Engineer: The target is a DUF503 domain-containing protein from Bacillota: MFVGVCTLELYIFHAYSLKDKRQVIKSIIDRLKSRYNISVAEVGQNDVWNKSEIGISCVSNSKSQINEVFNKIVDFIDNDERVEITNMEMEIW

The starting design is a 93-residue minibinder: SSYTFEEALEILEKARVAAGLPESETKKIKHQFKKRARRVAGVDDPDADMDALLAKLSSEQVLEIMRKTAVFYAKMQGYSQAEAEAIFERVVN

Here is the predicted structure of the unmutated complex.
Amino acid sequence: MFVGVCTLELYIFHAYSLKDKRQVIKSIIDRLKSRYNISVAEVGQNDVWNKSEIGISCVSNSKSQINEVFNKIVDFIDNDERVEITNMEMEIW
Amino acid sequence: SSYTFEEALEILEKARVAAGLPESETKKIKHQFKKRARRVAGVDDPDADMDALLAKLSSEQVLEIMRKTAVFYAKMQGYSQAEAEAIFERVVN
């Protein structure tokens, strides 16, 4: 049994309030939950208007499946013009 | 900075090749470099003149934007942070 952990730091363009940022982050989190069998939440930078830290976990019997899921998630977020991934850490336990 | 946009793209292409990334990533890497450069420069115009933009930044800032872009895509291919940084350093040194 393998557990993957992925941490993403995001910059949010055109965020002029915490409400603006949270709407974008909620949208991304909801879309990830609907597409992938993962646990996901904002885990840092909660009180900063234009930054967020997102934590993601995935369980599988296959390391390659975990890597594939995380790469798809990163690509999905990377294609969102509202945000930029400014840092990424991935680990498989 | 002393970097033109074309020079930055040449360095990023060398880094892509050194990391073994597919040619299909070239346009994505270019797009993400431009996105990161605009964020660092505080310019919110997607049509901004990249040579003018890079001229406003220090050479160290432009090199760091290139490093972070190259390292990000190398890490998506499974390199560790240290491996990805070493690949980029070989290209620029």

Where do they meet?

Analyst: All structures and binding outcomes here are computed, not measured. The binder's helix 2 faces a largely acidic patch of the target, including Asp75, Asp78, Glu81 and Glu84, beside Tyr11 and Phe13. Its helix 4 covers the target's hydrophobic Val74, Ile85 and Met88.

Engineer: True or false: F72S, in helix 4, is predicted to weaken binding.

Analyst: True, predicted binding weakens. The binder's Phe72 rests against target Val74, Ile85 and Met88, while the serine variant cannot be placed reliably. A small polar side chain probably leaves that hydrophobic surface poorly covered.

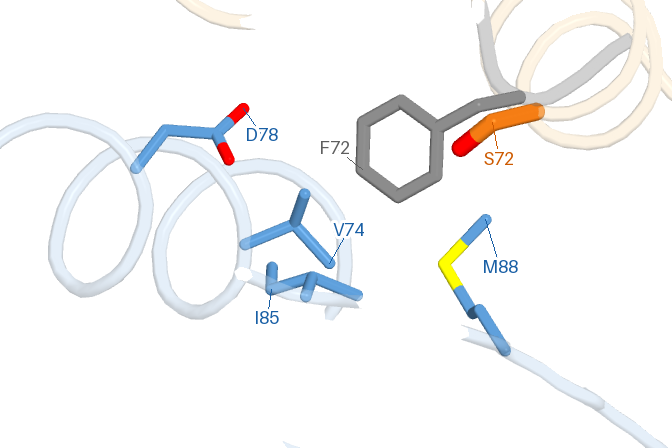
F72S near target Val74, Ile85 and Met88, with the old side chain gray, the new one orange and target residues blue. Throughout, dashed lines are the polar contacts of just the one model drawn; a bond that most other predictions lack is treated as absent in the text.

Engineer: Would H31N, in helix 2, be a gain or a loss?

Analyst: Neither, by prediction. The binder's His31 hydrogen-bonds to target Glu81, whereas asparagine finds no lasting partner. Binder Gln32 also moves from target Asp78 to the Ile85 backbone. The histidine's bond seems dispensable, but without an improvement the starting design stays.

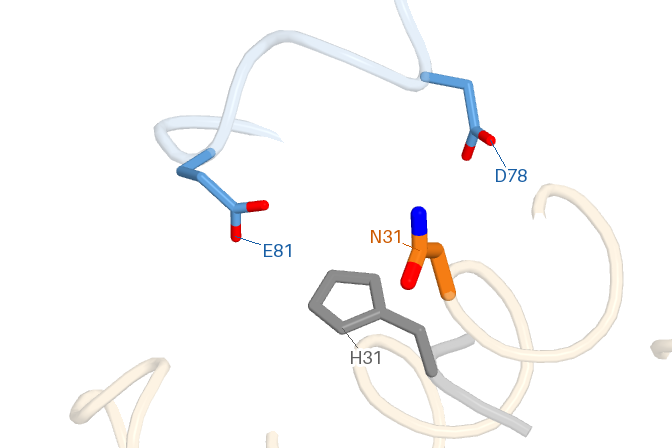
H31N beside target Asp78 and Glu81.

Engineer: Classify the effect of neighboring Q32N on binding as increased, decreased or unchanged.

Analyst: Essentially unchanged in the model, so it is not kept. The shorter amide still hydrogen-bonds to target Asp78 but gives up glutamine's packing and backbone bond there. Binder His31 and Lys35 pick up contacts with Asp78, and Arg39 with target Thr86, which may compensate.

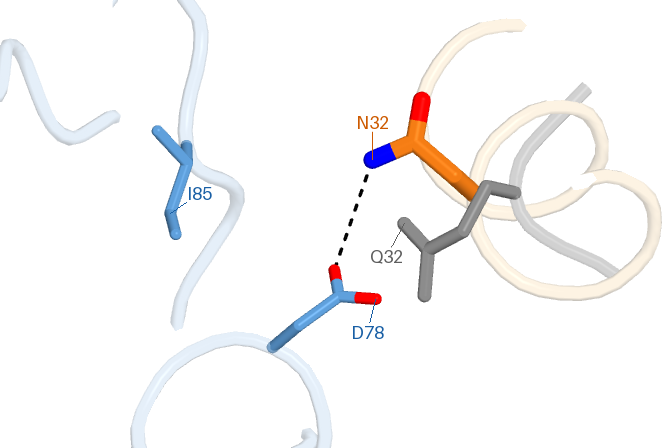
Q32N with target Asp78 and Ile85.

Engineer: Does H31Y weaken or strengthen the association?

Analyst: It weakens the predicted association. Histidine's bond to target Glu81 gives way to a complex with no dependable arrangement. Since asparagine loses that bond harmlessly, tyrosine's bulk is the likelier problem.

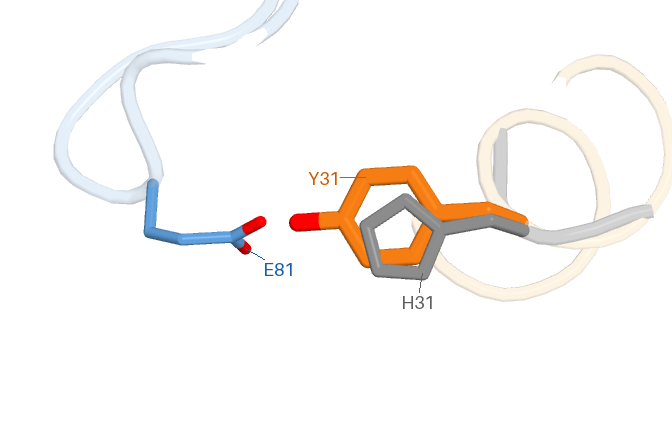
H31Y laid onto the earlier design's pose, near target Glu81.

Engineer: True or false: Q32Y makes this a weaker binder.

Analyst: False; predicted binding barely shifts, and glutamine stays. Tyrosine trades the contacts with target Asp78 for a hydrogen bond to the Ile85 backbone, while binder His31 and Lys35 again engage Asp78. Position 32 seems tolerant because its neighbors can fill in.

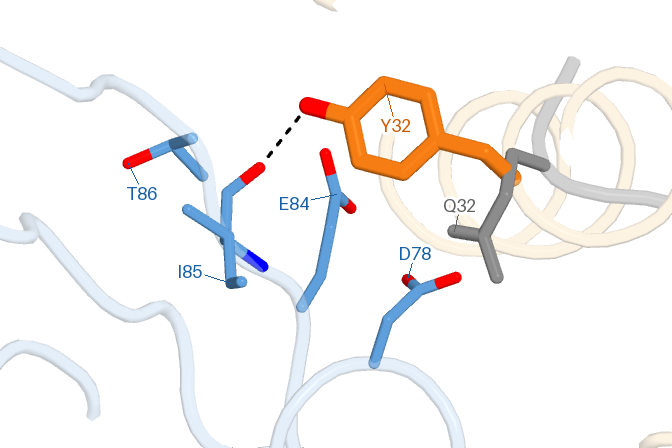
Q32Y among target Asp78, Glu84, Ile85 and Thr86.

Engineer: Would D44N, in a binder loop, be a gain or a loss?

Analyst: Neither one is predicted, so it is dropped. Both side chains lie against target His14, suggesting that this contact needs no negative charge. Elsewhere, binder Gln32 switches from target Asp78 to the Ile85 backbone.

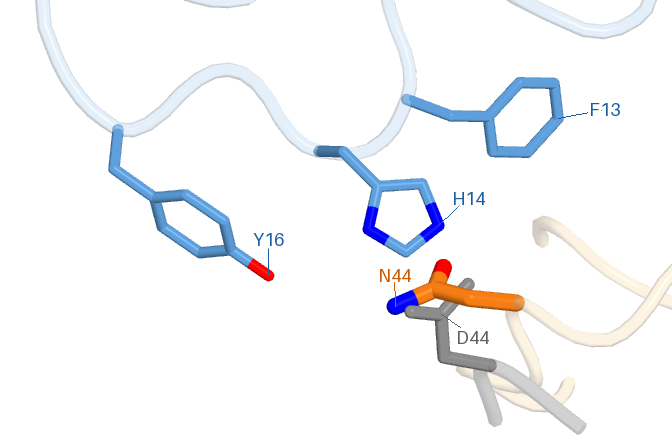
D44N near target Phe13, His14 and Tyr16.

Engineer: Classify R39A/Y73F, spanning helices 2 and 4: is binding increased, decreased or unchanged?

Analyst: Decreased, according to the prediction. Binder Arg39 lies against target Tyr11 and Phe13 and forms a salt bridge with Glu84, while binder Tyr73 hydrogen-bonds to target Asp78. The variant has no trustworthy placement. Alanine lacks arginine's reach and charge, and phenylalanine lacks the hydroxyl, but this round cannot separate their effects.

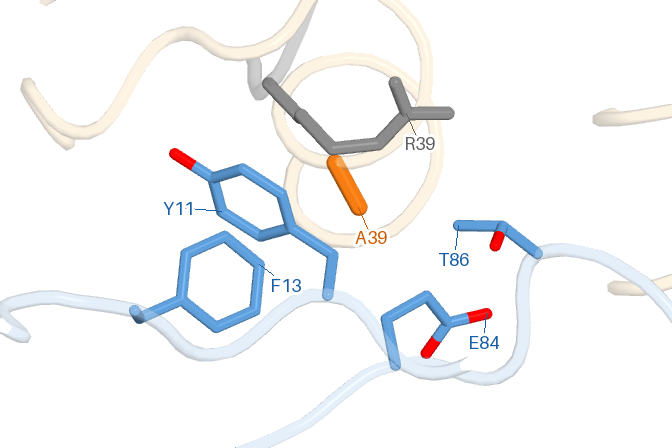
R39A with target Tyr11, Phe13, Glu84 and Thr86.

Engineer: Does K35R, in helix 2, weaken or strengthen the association?

Analyst: It weakens it in the model. The binder's Lys35 runs along target Phe13 and Glu84 and hydrogen-bonds to the backbone of Asp80 and Val83. With arginine, the binding geometry is uncertain. The charge is preserved, so the broader guanidinium group may fit poorly where lysine's compact tip meets backbone carbonyls.

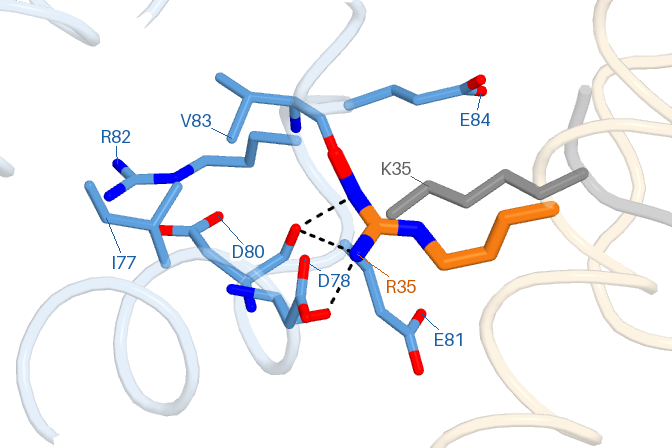
K35R beside target Asp78, Asp80, Val83 and Glu84.

Engineer: True or false: D44P/M76L, changing the loop and helix 4, weakens binding.

Analyst: False, it is predicted to bind more strongly and becomes the best design so far. Binder Pro44 keeps the contact with target His14. Leu76 retains methionine's packing against target Val74 and Met88 and adds Asn71 and Met90. Binder His31 also engages target Asp78 as Gln32 leaves it for the Ile85 backbone. Leucine may fit the surface better and proline may stiffen the loop, but neither can be credited alone.

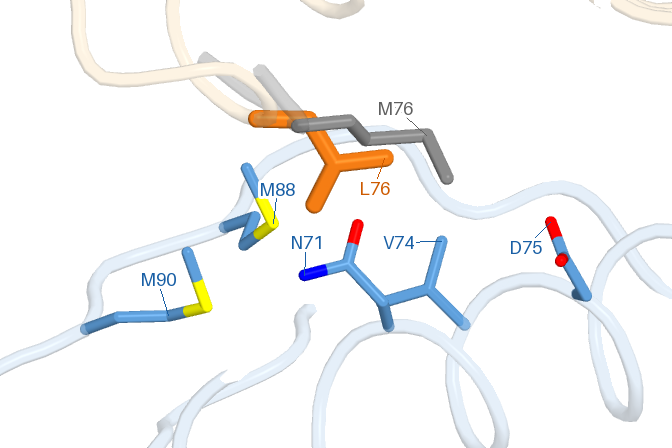
M76L among target Asn71, Val74, Met88 and Met90.

Engineer: On that design, would Y79I be a gain or a loss?

Analyst: Neither, as computed, so tyrosine stays. In this loop after the binder's helix 4, neither side chain makes lasting contact with the target, which probably explains the indifference.

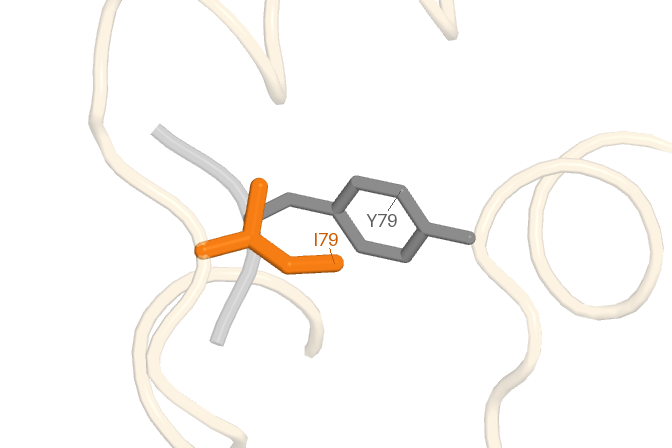
Y79I, with no target residue close enough to be drawn.

Engineer: How would you classify H31D: increased, decreased or unchanged binding?

Analyst: Predicted binding is decreased. Binder His31 now hydrogen-bonds to target Glu81 and the Asp78 backbone. Aspartate holds neither, and binder Leu76 loses touch with target Asn71. Given that similarly sized, neutral asparagine is tolerated in the starting design, repulsion from the acidic patch is a plausible cause.

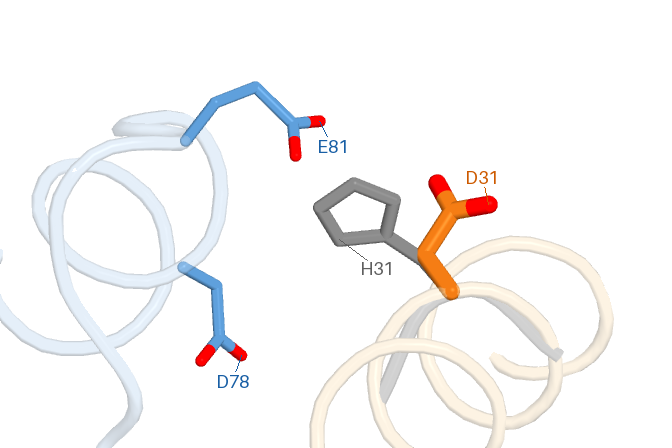
H31D near target Asp78 and Glu81.

Engineer: Does Y73F, with Arg39 left in place, weaken or strengthen the association?

Analyst: It strengthens the modelled association and is carried forward. Without the hydroxyl, binder residue 73 loses its hydrogen bond to target Asp78 and only grazes it. Binder Gln32 returns from the Ile85 backbone to bond with Asp78, while His31 stops packing against that aspartate. Glutamine may be the better partner there, though the contacts do not settle it. This also points to R39A as the liability in the earlier pair, although the background differs.

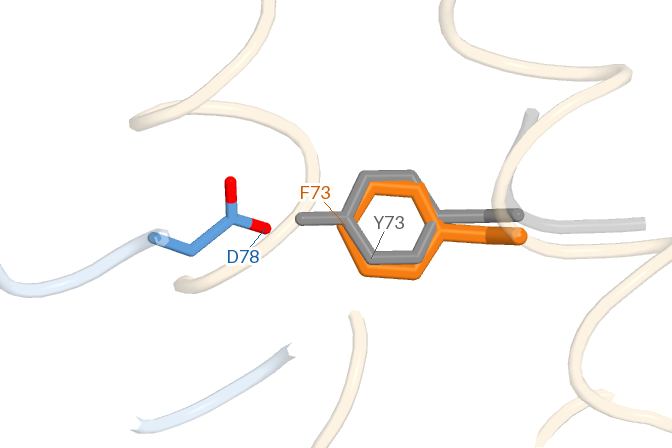
Y73F beside target Asp78.

Engineer: True or false: R39L/F72G makes this a weaker binder.

Analyst: True, and the predicted loss is large. Binder Arg39 bridges to target Glu84 and lies against Tyr11, Phe13 and Thr86, while Phe72 covers the hydrophobic patch around target Met88. No reliable complex emerges for the variant. Leucine cannot form the salt bridge, and glycine removes the ring and may loosen the helix, but each one's share is unknown.

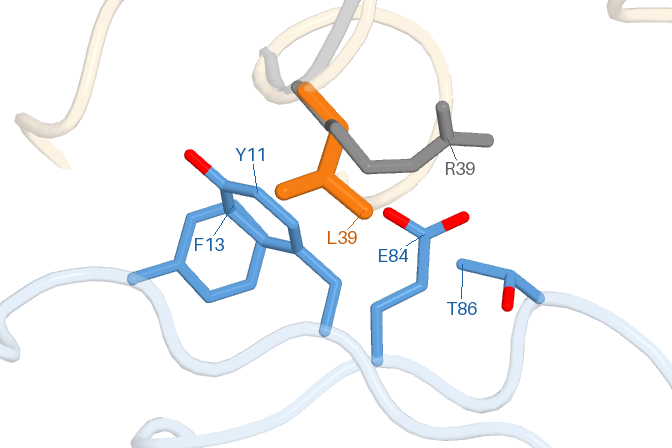
R39L laid onto the earlier design's pose, with target Tyr11, Phe13, Glu84 and Thr86.

Engineer: Would K35R/R38V, both in helix 2, be a gain or a loss?

Analyst: A large predicted loss. In the best design so far, Lys35 bonds to the target backbone at Asp78, Asp80 and Val83, and Arg38 forms a salt bridge with target Glu81. The variant's position on the target is unresolved. K35R is already unfavorable in the starting design, and removing Arg38's charge may compound that.

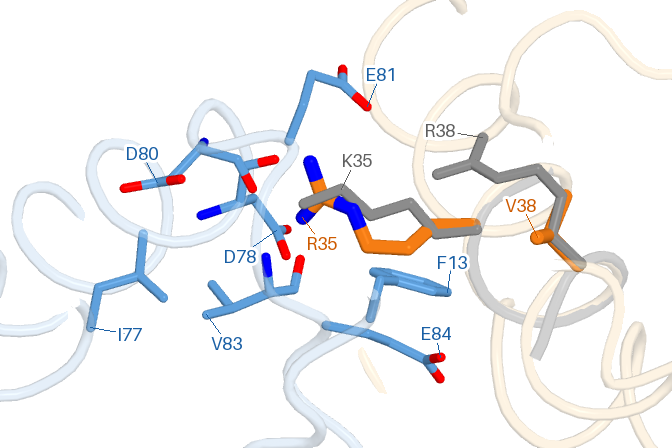
K35R/R38V laid onto the earlier design's pose, near target Asp78, Asp80, Glu81 and Val83.

Engineer: Classify R38I alone: increased, decreased or unchanged?

Analyst: Sharply decreased in the prediction. Isoleucine cannot replace the salt bridge to target Glu81, and the variant has no convincing bound arrangement. This isolates binder position 38 and suggests that it needs a long, positive side chain, though isoleucine's branching may also suit the helix less well.

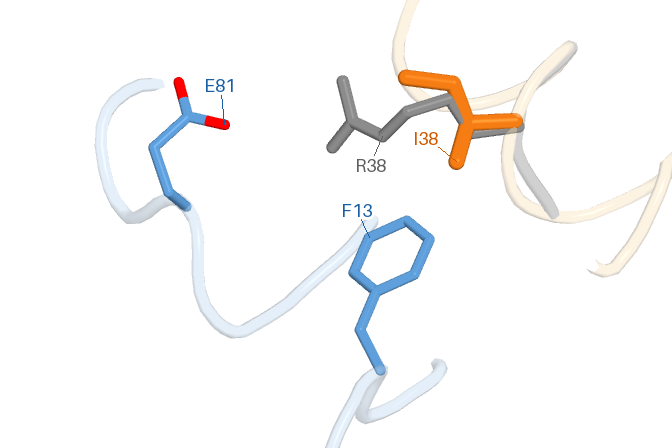
R38I laid onto the earlier design's pose, beside target Phe13 and Glu81.

Engineer: Does G78M, in the loop after helix 4, weaken or strengthen the association?

Analyst: It strengthens predicted binding and is kept. Glycine makes no consistent contact, whereas methionine reaches target Asn67 and Ile92. The backbone of binder Leu76 gains hydrogen bonds to target Asn67 and Asn71, and binder Gln77 also bonds to Asn71. The flexible, nonpolar side chain may anchor this end of the helix against the target.

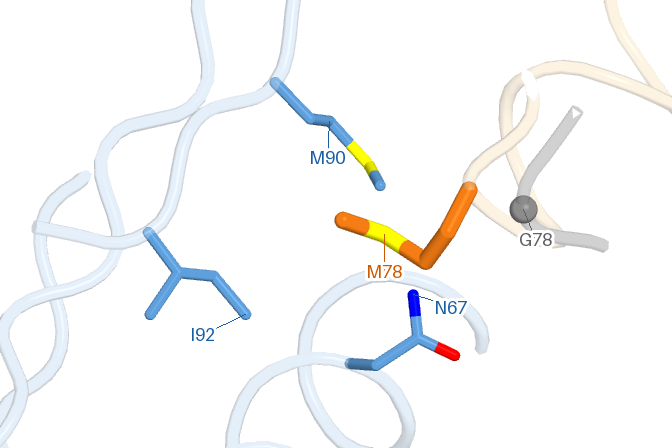
G78M with target Asn67, Met90 and Ile92.

Engineer: Which design is best overall?

Analyst: The one carrying D44P/Y73F/M76L/G78M, predicted to bind far better than the start and with a confidently modelled interface: SSYTFEEALEILEKARVAAGLPESETKKIKHQFKKRARRVAGVPDPDADMDALLAKLSSEQVLEIMRKTAVFFAKLQMYSQAEAEAIFERVVN

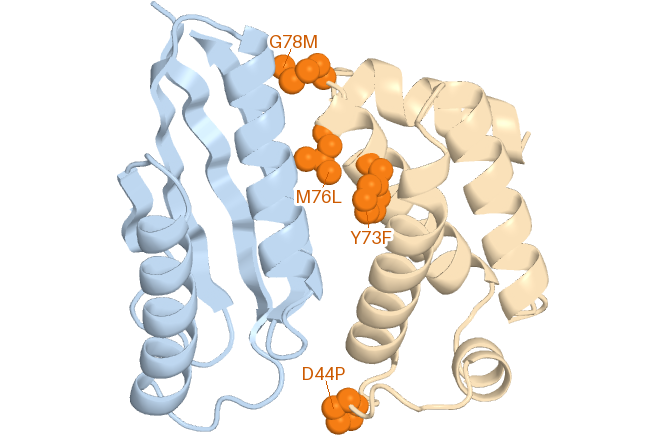
The final complex, with the target pale blue, the binder pale orange and side chains that differ from the start as orange spheres.

Engineer: What does this target want from a binder?

Analyst: The predictions favor positive side chains on helix 2: Lys35 against the target backbone, Arg38 at target Glu81 and probably Arg39 at Glu84. Binder Lys28, Arg36 and, on helix 4, Lys75 form further salt bridges, though no round tests them.

They also favor nonpolar side chains on and just past helix 4: Phe72 and Leu76 over target Val74 and Met88, Met78 reaching target Ile92, and phenylalanine over tyrosine at 73. Leu76 is supported only together with Pro44. Binder positions 32 and 79 tolerate the substitutions tried.

The predictions argue against an acidic or bulkier residue at binder position 31, arginine at 35, uncharged hydrophobic replacements at 38 and probably 39, and a small residue in place of Phe72.